# Nanobody design against a bacterial PIN domain-containing protein

Target, a PIN domain-containing protein: MIVVDTNIIAYLLIPGKKTAEAEKVFKRDSQWSSSRLWRSEFRNVLINYLRHEYIDLIQAFDIMNKAELLMKGREFEVPSPAILSTSFNSKCNAYDCEFVVLAKELGVKLITTDKLVLREFPAASISIDAYLSNN

Starting nanobody, numbered sequentially along its chain: DVQLQESGGGLVQAGGSLRLSCAASGSTLSSYIVGWWRQAPGKEREFVARIERDGKKSLADSVKGRFTISIDSAENTLALQMNRLKPEDTAVYYCFAAKSRTYWGQGTQVTVSS

The two are predicted to dock like this:
């Protein structure tokens, strides 16, 4: 089991530069968990793609449905006191700390490409490249 | 939605055994990811063992071969059997459960004397 942030889900489900890497992460561990915040963030990613005309509305609905099926049963609400404490004691914002706190509470790593998160939480987070290089 | 209460902690000599128990109320543990964490004095909380909803068990490398995690569905309890205990196993042990939220017990002290 691993925790993923919204960007990792997007890399898997919206074809692009990091899709092949995200697919390798999924092949290694298909039990992806995340904060329920991912839904709100993922919808905003899809809105940006719609406004730039990279996808149409039917494609956006299909991608969102696939993401919800992927994450079904592995979405968590994270306690506000833990988010506030973790964010306040770091340089990371509360949004990023939802995923960090979840990984800490589940006893697993957060897979992320966010350089600030990786620097601020080296024990709780891991990059895609480092995760795939571990045996 | 679930309340967790640990028991079975105490003082034991190195090489001894203890069995920790976690009684759950308000919900059925089988629908949760469940596990044990520990915190030694002056250290950060450390993962010990977990059971996922599909029954997959994971243990920290430091306890593999010595500790066993199990659920008693009839009693709605989570157990940690700790064998060949070492002084470095001395910690407060916390029961944990996760579904859409995470829940923690209050902890039980385990002290291993040399």
């Amino acid at each position: 089991m691993i925790v993923v942030d919204t960007n990792i889900i997007a890399y898997l489900l919206i074809p692009g530069k990091k899709t092949a890497e995200a697919e390798k992460v999924f092949k290694r561990d298909s039990q992806w968990s995340s904060s329920r915040l991912w839904r709100s963030e993922f919808r905003n990613v899809l809105i940006n793609y719609l406004r730039h005309e990279y996808i149409d509305l039917i494609q956006a609905f299909d991608i969102m449905n696939k993401a919800e099926l992927l994450m079904k049963g592995r979405e968590f609400e994270v306690p506000s006191p833990a988010i506030l404490s973790t964010s306040f004691n770091s340089k990371c914002n509360a949004y990023d700390c939802e995923f960090v706190v979840l990984a800490k509470e589940l006893g697993v790593k957060l897979i992320t490409t966010d350089k600030l998160v990786l620097r601020e939480f080296p024990a709780a987070s891991i990059s895609i490249d480092a995760y795939l290089s571990n045996n | 939605d679930v309340q967790l209460q640990e028991s079975g902690g105490g003082l034991v000599q190195a090489g001894g055994s203890l069995r920790l128990s976690c009684a759950a109320s308000g919900s059925t543990l089988s629908s949760y990811i469940v596990g044990w964490w520990r915190q030694a004095p002056g250290k950060e909380r450390e993962f010990v063992a977990r059971i996922e909803r599909d029954g997959k068990k994971s243990l920290a490398d430091s306890v593999k071969g010595r500790f066993t995690i199990s659920i008693d569905s009839a009693e709605n309890t989570l157990a940690l059997q700790m064998n060949r205990l070492k002084p470095e196993d001395t910690a407060v042990y916390y029961c944990f459960a996760a579904k859409s939220r995470t829940y923690w017990g209050q902890g039980t002290q385990v002290t291993v004397s040399s």

All structures here are predictions, and every gain, loss or preservation of binding was computed rather than measured.

Step 1. The mutations R53I/A98P/K99Y/T102R changed one nanobody residue in CDR2 and three in CDR3. The starting design, which was the reference, had no reliable placement on the target, so the old residues had no assignable contacts. The calculation disfavored the variant. Its placement was also uncertain, leaving no structural explanation, and the reference stood.

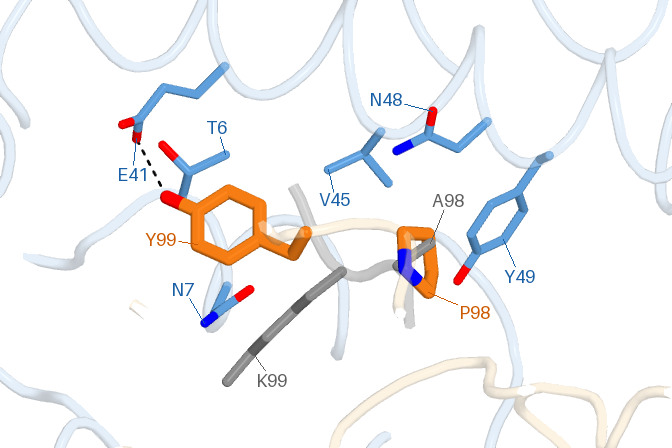
K99Y and A98P near target N7, E41 and Y49, with the old binder overlaid on the new pose, old side chains gray, new ones orange and target residues blue. Each close-up shows one of several predicted models, with close polar atoms joined by dashes; some don't hold up in repeat predictions, and the text doesn't count them.

Step 2. I33V/A98G/T102S shortened one side chain in CDR1 and two in CDR3, again at positions without known contacts. This set was also disfavored and was dropped. No dependable binding mode emerged to show why.

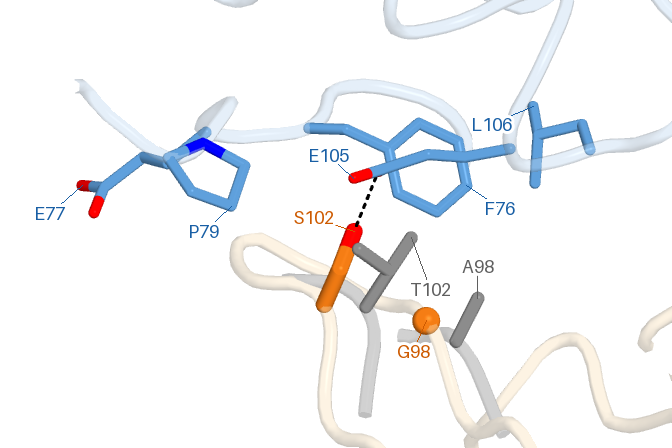
T102S and A98G with target F76, E77, E105 and L106.

Step 3. K56R/K99R/S100R/T102F introduced three arginines and an aromatic ring into CDR2 and CDR3 of the still unplaced nanobody. The calculation favored this variant, which became the reference. Now confidently docked, the nanobody set F102 against target F76, L102, E105 and L106. Its R56 formed a salt bridge with target D29 and lay against Q31. Its R100 made a backbone-to-backbone hydrogen bond with target E77 and packed on it, though close to the like charge of target R36, while R99 only grazed target E75 and F76. A ring on a largely hydrophobic patch is a plausible anchor, but the four mutations shared the credit.

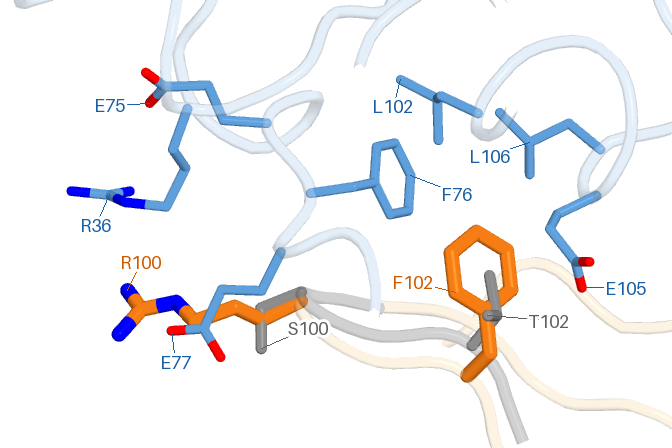
T102F and S100R with target R36, F76, E77, L102 and L106.

Step 4. Before R50I/R56Y/R100P, the nanobody's R50 in CDR2 rested on target M1 and hydrogen-bonded to the backbone of target L106. R56 paired with target D29, and R100 held the backbone of target E77. The variant was strongly disfavored, and the reference was kept. The model no longer settled on a binding mode. Isoleucine has no side-chain hydrogen-bond donor, tyrosine has no positive charge and proline lacks a backbone NH, so any of three polar links may have failed.

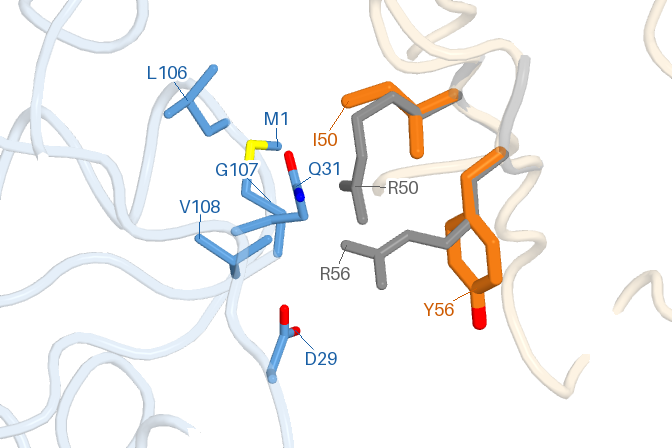
R50I and R56Y overlaid on the earlier pose, with target M1, D29, Q31 and L106.

Step 5. R50M/R53K/R101M replaced three nanobody arginines. R50 bonded to the backbone of target L106, R53 in CDR2 to that of target G73, and R101 in CDR3 packed on target E77 and formed a salt bridge with it. The calculation came out heavily against the set, and it was discarded. Docking became unreliable. The backbone hydrogen bonds may have mattered, since methionine cannot supply them and lysine offers a different reach and geometry.

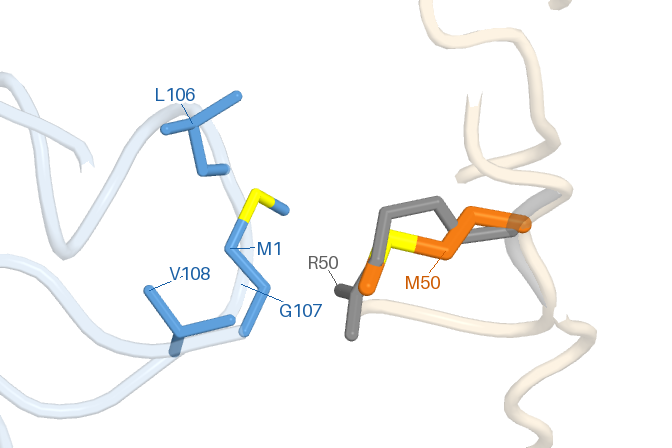
R50M overlaid on the earlier pose, with target M1, L106 and G107.

Step 6. R56K/R100D altered the nanobody arginine paired with target D29 and the one lying on target E77 near R36. The calculation was essentially indifferent, so the reference stayed. K56 only brushed target M1 and D29. D100 kept the backbone hydrogen bond to target E77, although both it and the nanobody's R101 ceased to pack there. Relief of repulsion from target R36 may have offset these losses. The surviving bond showed that this link did not require arginine.

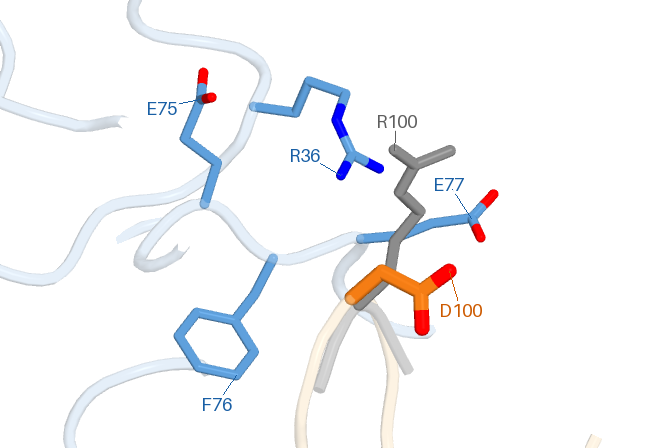
R100D with target R36, E75, F76 and E77.

Step 7. D54N/R99E changed two peripheral nanobody residues: D54 in CDR2 lightly touched target Q31, and R99 skimmed target E75 and F76. The pair was favored by the calculation and entered the reference. N54 and E99 made the same faint contacts as their predecessors, so contacts did not explain the gain.

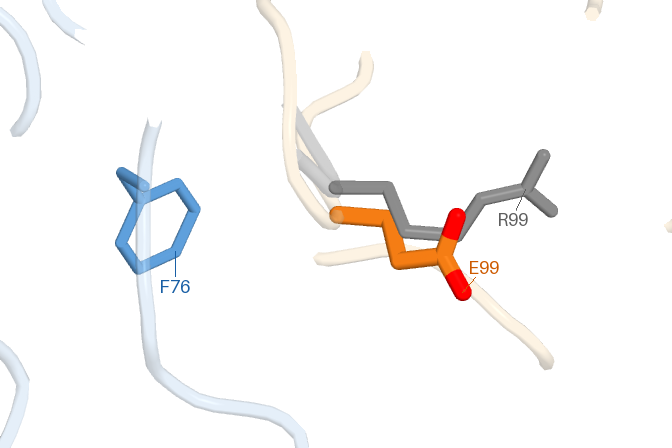
R99E beside target F76.

Step 8. R56K/E99K put lysine in place of the nanobody's salt-bridge partner for target D29 and of the glutamate skimming target E75 and F76. This time the calculation disfavored the change, and it was not kept. K99 stayed marginal, while K56 gave up the bridge for slight contact with target M1 and D29. Arginine's longer reach probably suited D29 better, a cost that R100D may have masked in step 6, although E99K could also have contributed.

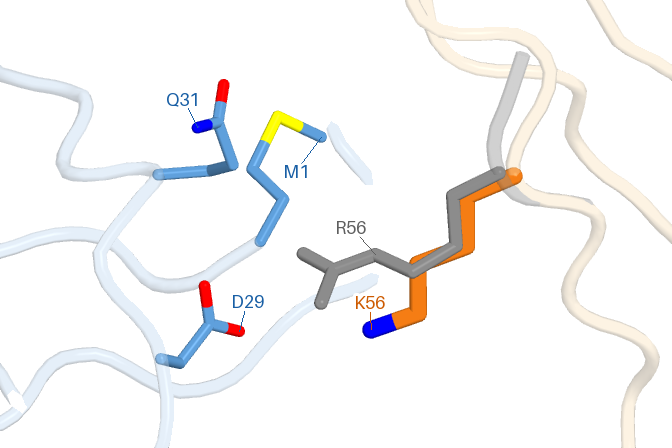
R56K with target M1, D29 and Q31.

Step 9. In I33V/R100Y/F102S, the first site was the nanobody's I33, which packed against target M1 and F76. R100 by then lay against target R36 and E77, with both a backbone bond and a salt bridge to E77, and F102 covered the patch around target F76 and L106. Strongly disfavored, the variant left the reference unchanged. It had no trustworthy pose. Loss of the ring was a likely cause, since serine is too small and polar to cover that patch, but its effect was not isolated.

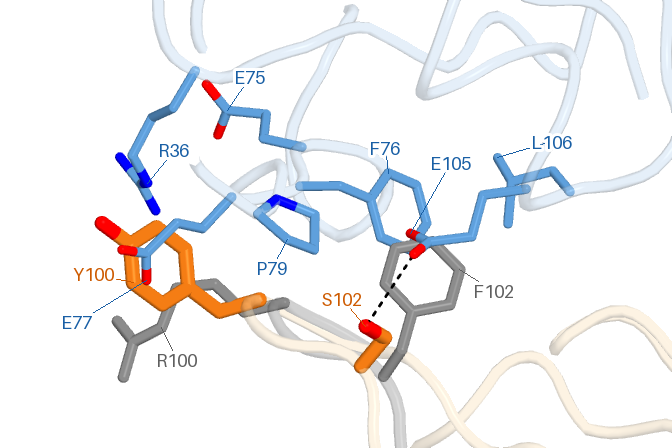
R100Y and F102S with target R36, F76, E77 and L106.

Step 10. R50H/E52Y/R101E changed the nanobody's link to the backbone of target L106, a CDR2 glutamate packed on target M1, and an arginine bridged to target E77. The calculation disfavored the set by a wide margin, and none of it was retained. The nanobody could not be placed with confidence. Histidine may have been too short for the backbone bond, tyrosine may have crowded target M1, and glutamate would have faced a like charge in target E77.

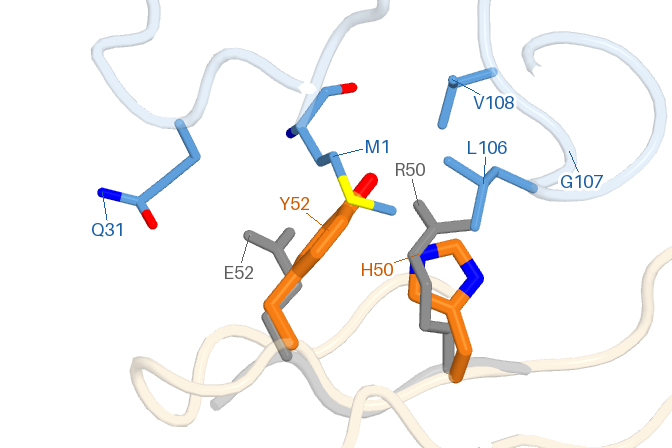
R50H and E52Y overlaid on the earlier pose, with target M1, Q31, L106 and G107.

Step 11. E52I/R53M/F102L placed aliphatic side chains where the nanobody had contacted target M1, the backbone of target G73, and the patch around target F76, respectively. These mutations were sharply disfavored and set aside. The binding mode again became uncertain. Methionine could not replace arginine's hydrogen bond, and leucine, though hydrophobic, may have covered too little of the patch.

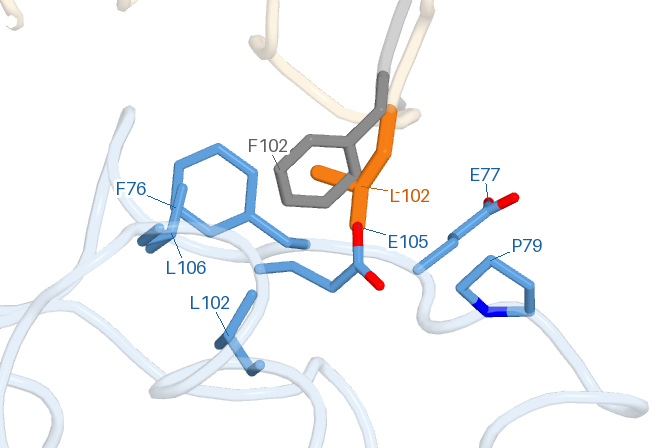
The nanobody's F102L mutation with target F76, L102, E105 and L106.

Step 12. I33V/E52F/R56H changed two nanobody residues that packed on target M1, with I33 also reaching target F76, as well as the arginine paired with target D29. The calculation strongly disfavored the combination, so the reference held. No reliable complex was obtained. A ring at position 52 may have fitted poorly beside target M1, and the mostly neutral histidine was unlikely to preserve the salt bridge.

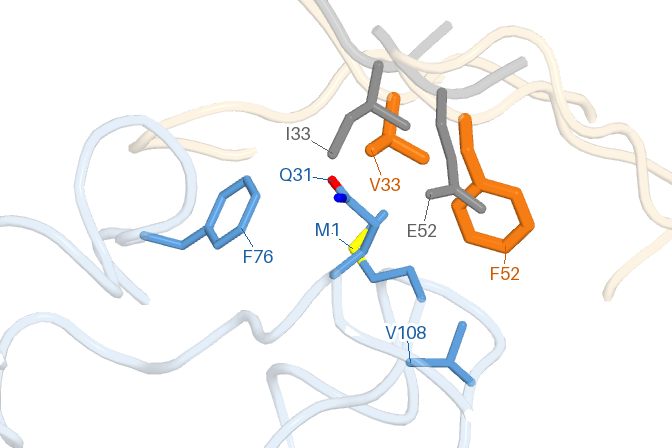
E52F and I33V with target M1, Q31 and F76.

Step 13. I33V/S58G/E99R trimmed the nanobody's isoleucine against target M1 and F76, removed a CDR2 side chain with no stable target contact, and restored arginine near target E75 and F76. The result was strongly favored by the calculation and became the reference. V33 packed only on target M1, G58 made no lasting contact, and R99 remained marginal.

The larger changes lay in the nanobody's framework. W37 gained a hydrogen bond to the backbone of target E105, R45 formed a salt bridge with E105, and F47 packed on target L106. Meanwhile W37 stopped packing on target G107, and R50 on target M1. The nanobody may have settled differently against the target helix, though no single mutation could be credited. I33V had also appeared in three disfavored sets, which showed how little a group's outcome says about each member.

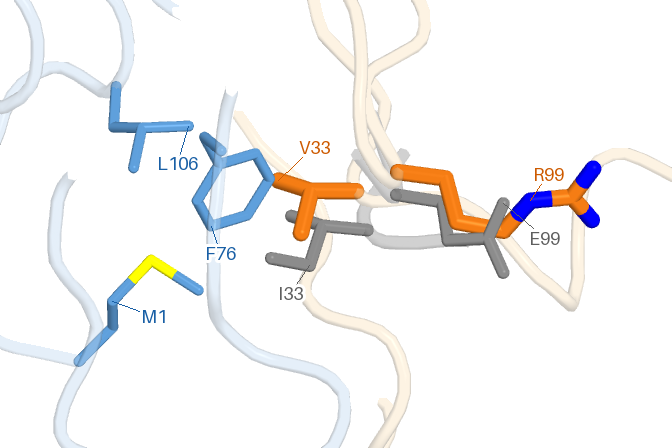
I33V and E99R with target M1, F76 and L106.

Step 14. S31L/V34T/R101Y changed two CDR1 residues without persistent target contacts and the CDR3 arginine that packed on and paired with target E77. The calculation favored this set, and it was carried forward as the reference. L31 and T34 still made no steady contact, while Y101 packed on target E77 without a salt bridge. Packing therefore seemed sufficient at this position, although the gain could have arisen indirectly from CDR1.

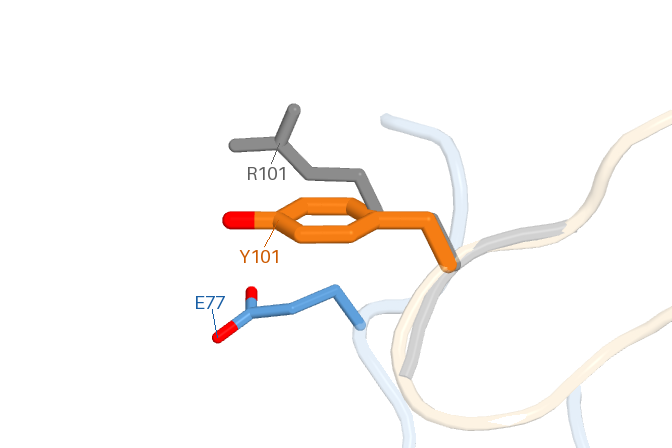
R101Y beside target E77.

Step 15. V33T/E52R/R53D/F102H began from a nanobody whose V33 lightly touched target M1, F76 and L106. Its E52 packed on target M1, R53 bonded to the backbone of target G73, and F102 covered the hydrophobic patch. The variant was heavily disfavored and was not adopted. It lacked a dependable pose. Aspartate could not donate arginine's hydrogen bond, and the more polar histidine may have suited the patch poorly, though the other two mutations could also have hurt.

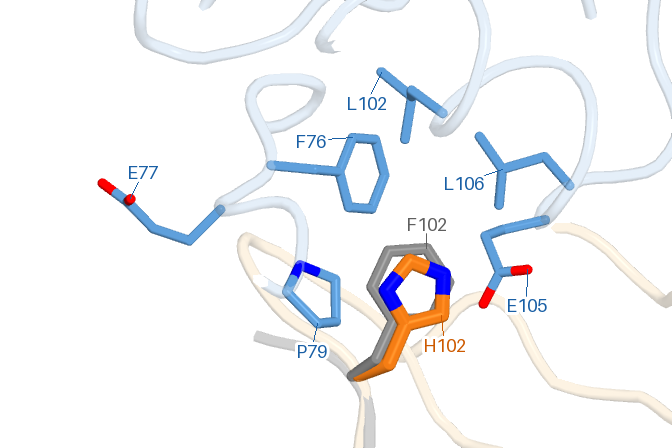
F102H overlaid on the earlier pose, with target F76, L102, E105 and L106.

The best design was the reference from step 14. It carried S31L/I33V/V34T/D54N/K56R/S58G/K99R/S100R/R101Y/T102F, had a confidently predicted interface, and was strongly favored over the start.

Final nanobody: DVQLQESGGGLVQAGGSLRLSCAASGSTLSLYVTGWWRQAPGKEREFVARIERNGRKGLADSVKGRFTISIDSAENTLALQMNRLKPEDTAVYYCFAARRYFYWGQGTQVTVSS

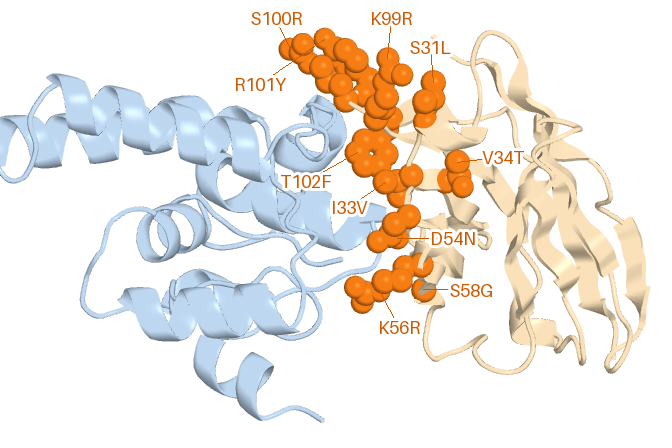
The final complex, with the target pale blue, the nanobody pale orange and side chains that differ from the start as orange spheres.

For this target, the predictions favored a large hydrophobic ring, nanobody F102, on target F76, L102, E105 and L106, with nanobody A98 also against F76. Framework W37, R45 and F47 supplied hydrogen bonding, positive charge and aromatic packing along target E105 to G107. Arginines suited CDR2, with R50 bonding to the backbone of target L106 and G107, R53 to that of target G73, and R56 pairing with target D29. At target E77, the favored arrangement was a backbone hydrogen bond from nanobody position 100 and a packing side chain at 101, which did not need a charge.

The predictions argued against smaller or more polar residues at nanobody position 102, proline at 100, and replacing R50, R53 or the E52 that rested on target M1. Every variant of a docked reference with one of these changes lost its reliable pose. All carried several mutations, however, so each individual warning remains an inference.